# Interface mutations in an antibody Fv designed against an HPF/RaiA family protein

The starting design was an antibody Fv modelled against a helical face of an HPF/RaiA family ribosome-associated protein from Pseudomonadota. All structures and effects on binding described here were computed predictions, not laboratory measurements.

Target sequence: MLIEVRTAGTTSGEQSFAEVKAEVHAALDQYGDRLRRIDVHLSDAAGRKSGHDDKSCMIEARRDGCEPIVVTHLDSTMEKAIHGAIHDLKRSVQSALGKEAARDQRRDHH

Starting design: VH: QVQLQESGPGLVKPSETLSLTCTVSGFSESDYEDHWVRQAPGKGLEWLGVIYSDGYTSYNTPFTSRLTISVDTSKNQFSLKLSSVTAADTAVYYCARTTVNMDSHWGQGTLVTVSS VL: EIVLTQSPDFQSVTPKEKVTITCRASQSVNSSLHWYQQKPDQSPKLLIKHAKILESGIPSRFSGSGSGTDFTLTINSLEAEDAATYYCQQSKRTPWTFGQGTKLEIK

Binder residues are marked HC (heavy chain) or LC (light chain) and numbered sequentially along each chain. In the starting model, target R91 formed a salt bridge with HC E33, lay against LC W96 and shared a backbone hydrogen bond with LC S91. HC D31 paired with target K90. On one side, HC Y52 rested on target H87, and HC Y56 on target E79 and H83. On the other, HC V100 and N101 met target Q94, and LC H50 met target S95. Each variant was built on and compared with the running best, initially this design.

## LC S91T

The predicted effect of LC S91T was strongly negative. The serine had shared a backbone hydrogen bond with target R91, whereas the variant could not be placed reliably. Threonine keeps the hydroxyl but adds a methyl group near the main chain, which may have crowded this contact.

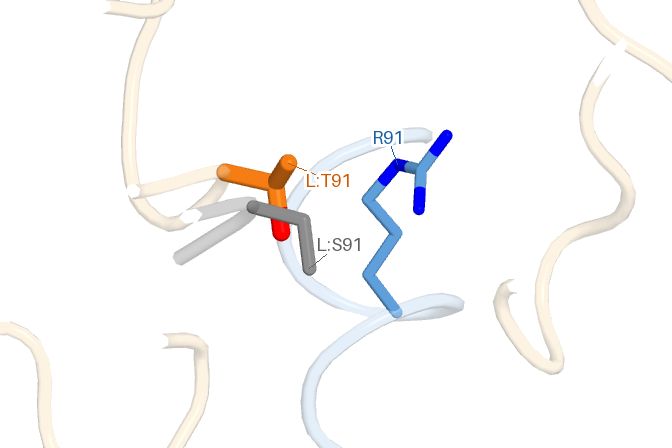
LC S91T beside target R91, with the old side chain in gray, the new one in orange and the target in blue. These views use one predicted model apiece and draw its polar contacts as dashes; the text counts only contacts that most of the models share.

## HC Y56R

HC Y56R had a large negative predicted effect. The tyrosine had lain against target E79 and H83 and hydrogen-bonded to E79; with arginine, no dependable binding mode emerged. The possibility of a charge pair with the glutamate apparently did not make up for the lost ring.

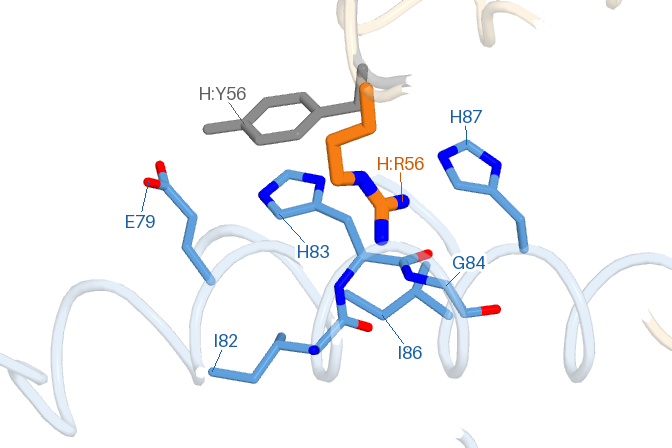
HC Y56R laid onto the earlier design's pose, near target E79, H83 and H87.

## HC Y52R and HC Y56R

Together, HC Y52R and HC Y56R were strongly negative in the prediction. Both rings that had covered target H87 and H83 were removed, and the Fv's position became uncertain. Since HC Y56R was already damaging alone, the contribution of HC Y52R could not be judged.

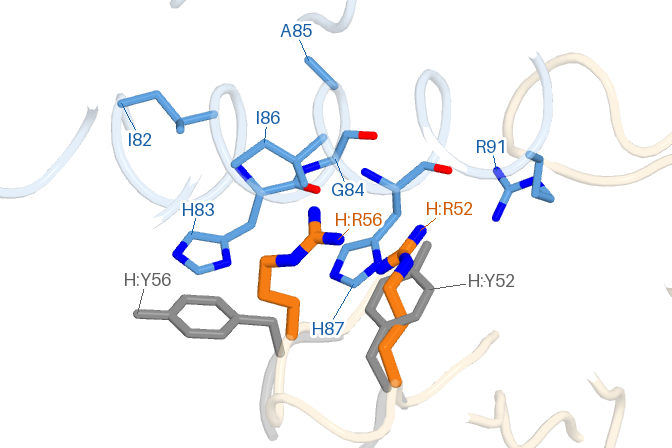
HC Y52R and HC Y56R superimposed on the earlier pose, near target H83, H87 and R91.

## HC D31G

For HC D31G, the predicted effect was markedly negative. Glycine removed the carboxylate that had paired with target K90, and the complex was no longer well defined. Loss of this salt bridge was a likely cause, although added loop flexibility could have contributed.

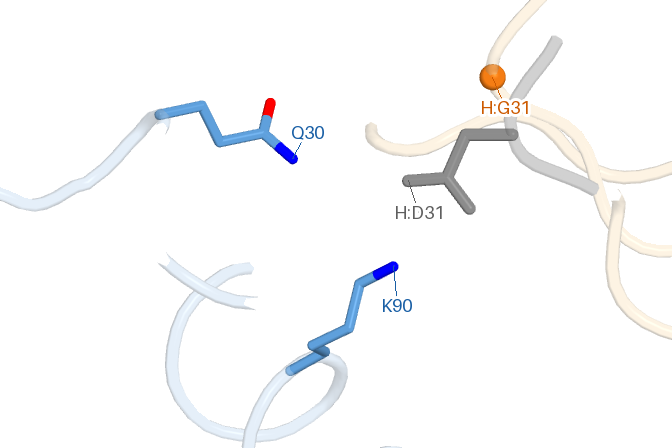
HC D31G with target Q30 and K90.

## HC Y56I

A large negative effect was predicted for HC Y56I. The tyrosine's contacts with target E79 and H83 gave way to an unresolved interface. Isoleucine is hydrophobic but has neither a flat ring nor a hydroxyl, suggesting that hydrophobicity alone was insufficient here.

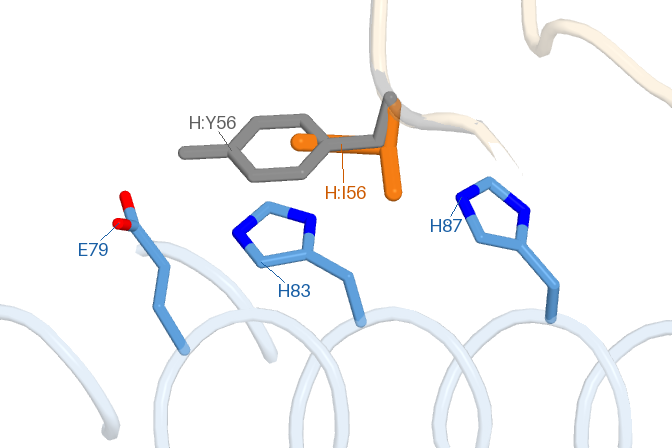
HC Y56I overlaid on the earlier pose, with target E79, H83 and H87.

## HC T57E and LC S91Y

Combining HC T57E with LC S91Y gave a strongly negative predicted effect. HC T57 had only grazed target K80, while LC S91 had bonded to target R91; the variant had no reliable placement. Crowding by tyrosine would agree with the LC S91T result, but neither mutation was tested alone.

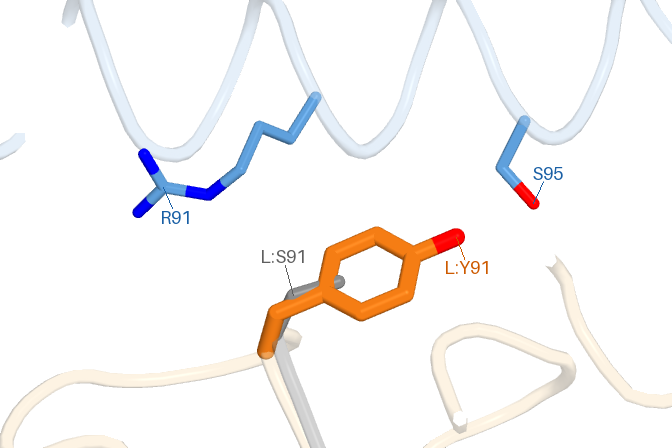
LC S91Y laid onto the earlier pose, with target R91 and S95.

## HC D31Y

The prediction for HC D31Y was sharply negative. Tyrosine could not supply the salt bridge to target K90, and no convincing complex was obtained. Both a tiny and a bulky neutral replacement had now fared poorly, pointing to the charge as the important feature.

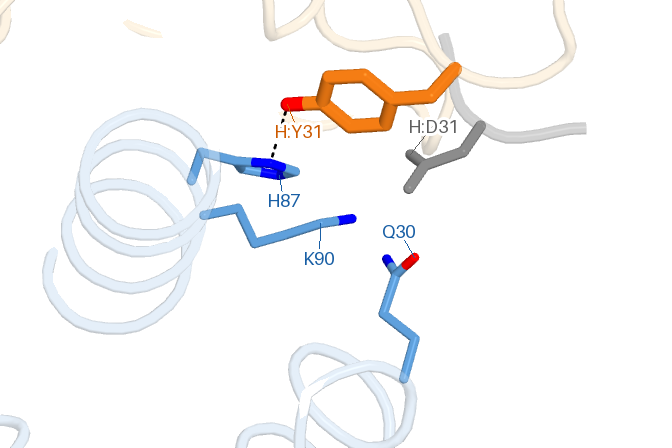
HC D31Y with target Q30, H87 and K90.

## HC S58A

HC S58A had a negative predicted effect, though a smaller one than the preceding variants. The serine had made only marginal contact with target H73, yet removing its hydroxyl left the binding mode uncertain. The contacts did not explain this result.

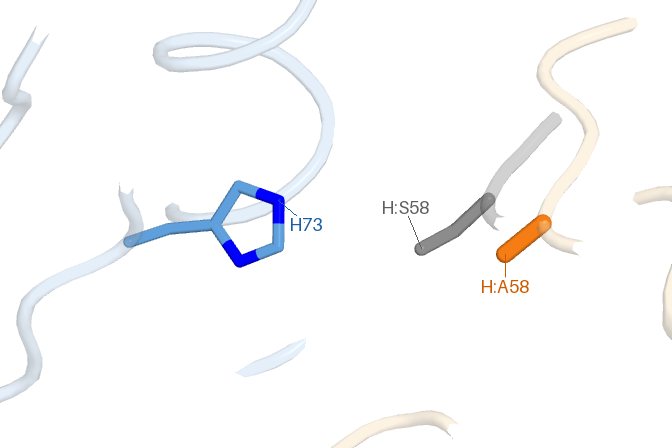
HC S58A beside target H73.

## LC K92H

LC K92H was essentially neutral in the prediction and was not carried forward. Lysine had brushed target D88 and S92; histidine did likewise and also skimmed target V70. Elsewhere, HC D54 gained a hydrogen bond to target H83 without evident benefit. Such light contact probably made little demand on either side chain.

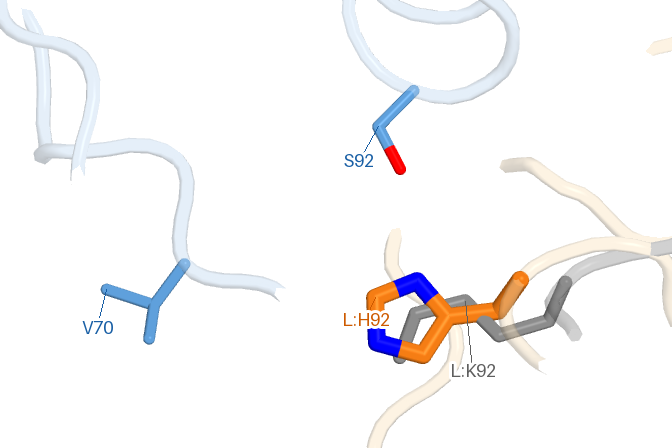
LC K92H with target V70 and S92.

## HC Y56L and LC H50Y

The joint predicted effect of HC Y56L and LC H50Y was strongly negative. HC Y56 had engaged target E79 and H83, and LC H50 had rested on target S95, but no new contacts could be assigned with confidence. The result matched the other losses of the HC Y56 ring, although a role for LC H50Y could not be excluded.

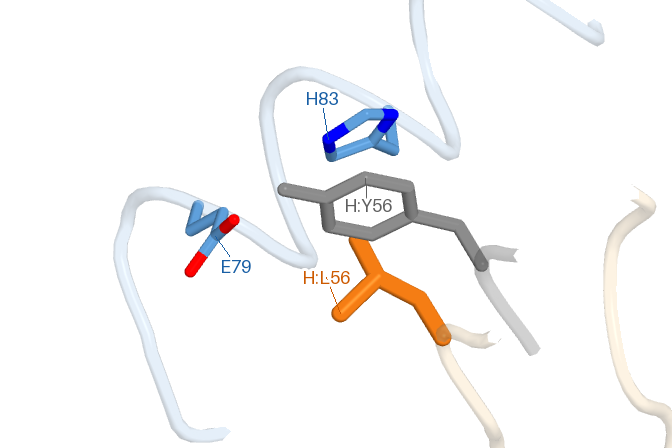
HC Y56L with target E79 and H83.

## LC R93Y and LC W96F

Pairing LC R93Y with LC W96F produced a large negative predicted effect. The arginine had lightly touched target D88 and the tryptophan had flanked target R91; the variant found no well-defined position. Either lost attraction to the aspartate or altered packing around R91 might have been responsible.

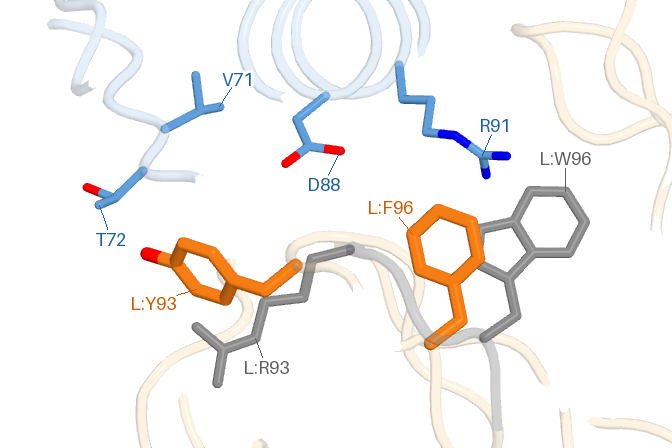
LC R93Y and LC W96F with target V71, T72, D88 and R91.

## HC Y52L

With HC Y52L, the predicted effect was strongly negative, and the starting design remained the running best. The tyrosine had lain against target H87, whereas the leucine variant could not be confidently positioned. A shorter, branched side chain plausibly matched the histidine ring less well than an aromatic face did.

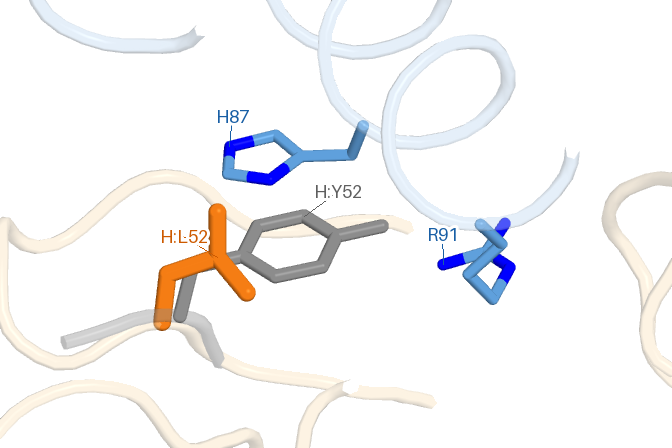
HC Y52L superimposed on the earlier pose, with target H87 and R91.

## LC K52D

The predicted effect of LC K52D was positive, and this variant became the running best. The lysine had made no consistent target contact, while aspartate formed a salt bridge with target K99. That residue also gained packing from LC S31 and a backbone hydrogen bond with LC H50. Reversing the charge probably turned repulsion into attraction, letting target K99 settle against the light chain.

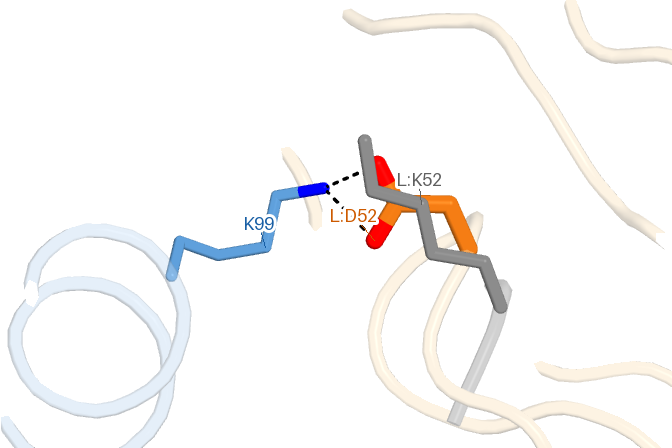
LC K52D beside target K99.

## HC V100L and LC W96F

Added to LC K52D, the pair HC V100L and LC W96F had a positive predicted effect, and both were kept. Leucine lay against target K90 and Q94 as valine had, phenylalanine preserved the contact with target R91, and LC H50 gained packing against target K99. The longer leucine may have fitted more snugly, but the largely unchanged contacts singled out neither mutation. LC W96F was at least tolerated here, so its earlier poor showing may have reflected LC R93Y or the different background.

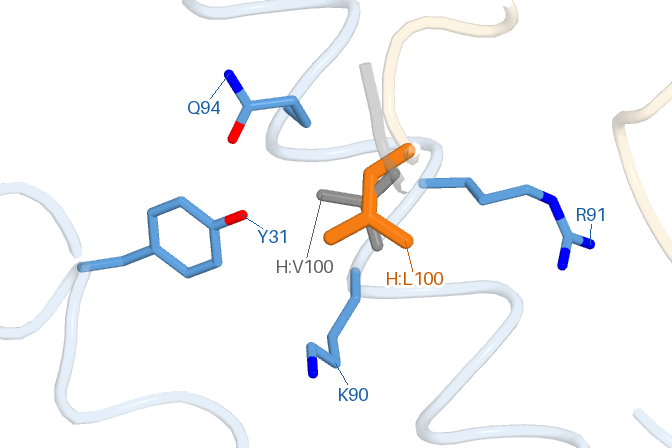
HC V100L with target Y31, K90, R91 and Q94.

## LC S32L

LC S32L gave a positive predicted effect and was retained in the running best. Serine had lacked any persistent target contact, whereas leucine reached target R91, S92 and S95. HC Y56 also gained packing against target G84, and HC L100 against target R91. The larger nonpolar side chain presumably filled a gap over adjacent turns of the helix.

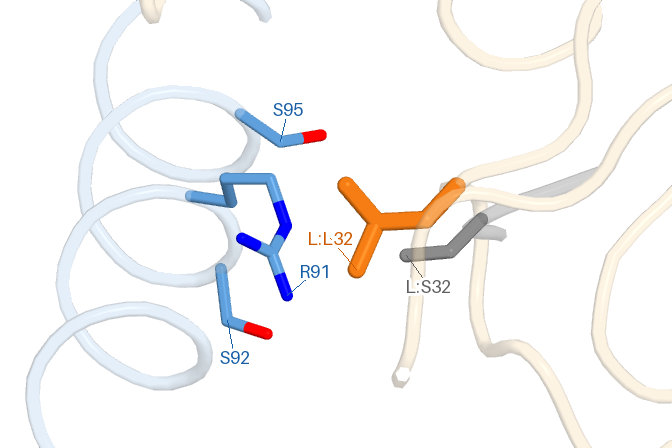
LC S32L with target R91, S92 and S95.

## The design with HC V100L, LC S32L, LC K52D and LC W96F

The best design overall carried these four mutations. Their combined predicted effect relative to the start was strongly positive, and the interface was modelled with confidence.

Final design: VH: QVQLQESGPGLVKPSETLSLTCTVSGFSESDYEDHWVRQAPGKGLEWLGVIYSDGYTSYNTPFTSRLTISVDTSKNQFSLKLSSVTAADTAVYYCARTTLNMDSHWGQGTLVTVSS VL: EIVLTQSPDFQSVTPKEKVTITCRASQSVNSLLHWYQQKPDQSPKLLIKHADILESGIPSRFSGSGSGTDFTLTINSLEAEDAATYYCQQSKRTPFTFGQGTKLEIK

The original salt bridges to target K90 and R91 persisted. In this model, HC Y52 also hydrogen-bonded to target R91, and HC D54 to target H87. HC Y56 lay across target K80, H83 and G84, bonding to target D75 and the K80 backbone instead of E79.

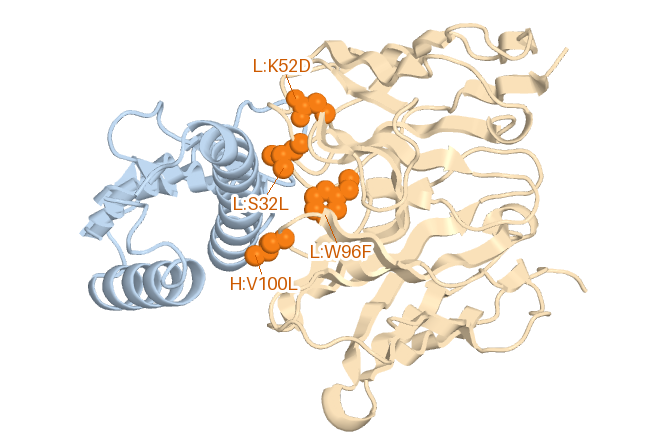
The final complex, with the target in pale blue, the binder in pale orange and side chains that differ from the start as orange spheres.

## What the predictions favored

The predictions favored a binder that enclosed target R91, with an acid at HC 33, aromatic rings at HC 52 and LC 96, and a small serine at LC 91. They also favored aspartates at HC 31 and LC 52 opposite target K90 and K99, tyrosines at HC 52 and 56 over target H87 and H83, and leucine at LC 32 against the helix. Leucine at HC 100 and phenylalanine at LC 96 were supported only as a pair. The features to avoid were nonaromatic replacements for either tyrosine, a neutral residue at HC 31, lysine at LC 52, added bulk at LC 91 and alanine in place of HC S58.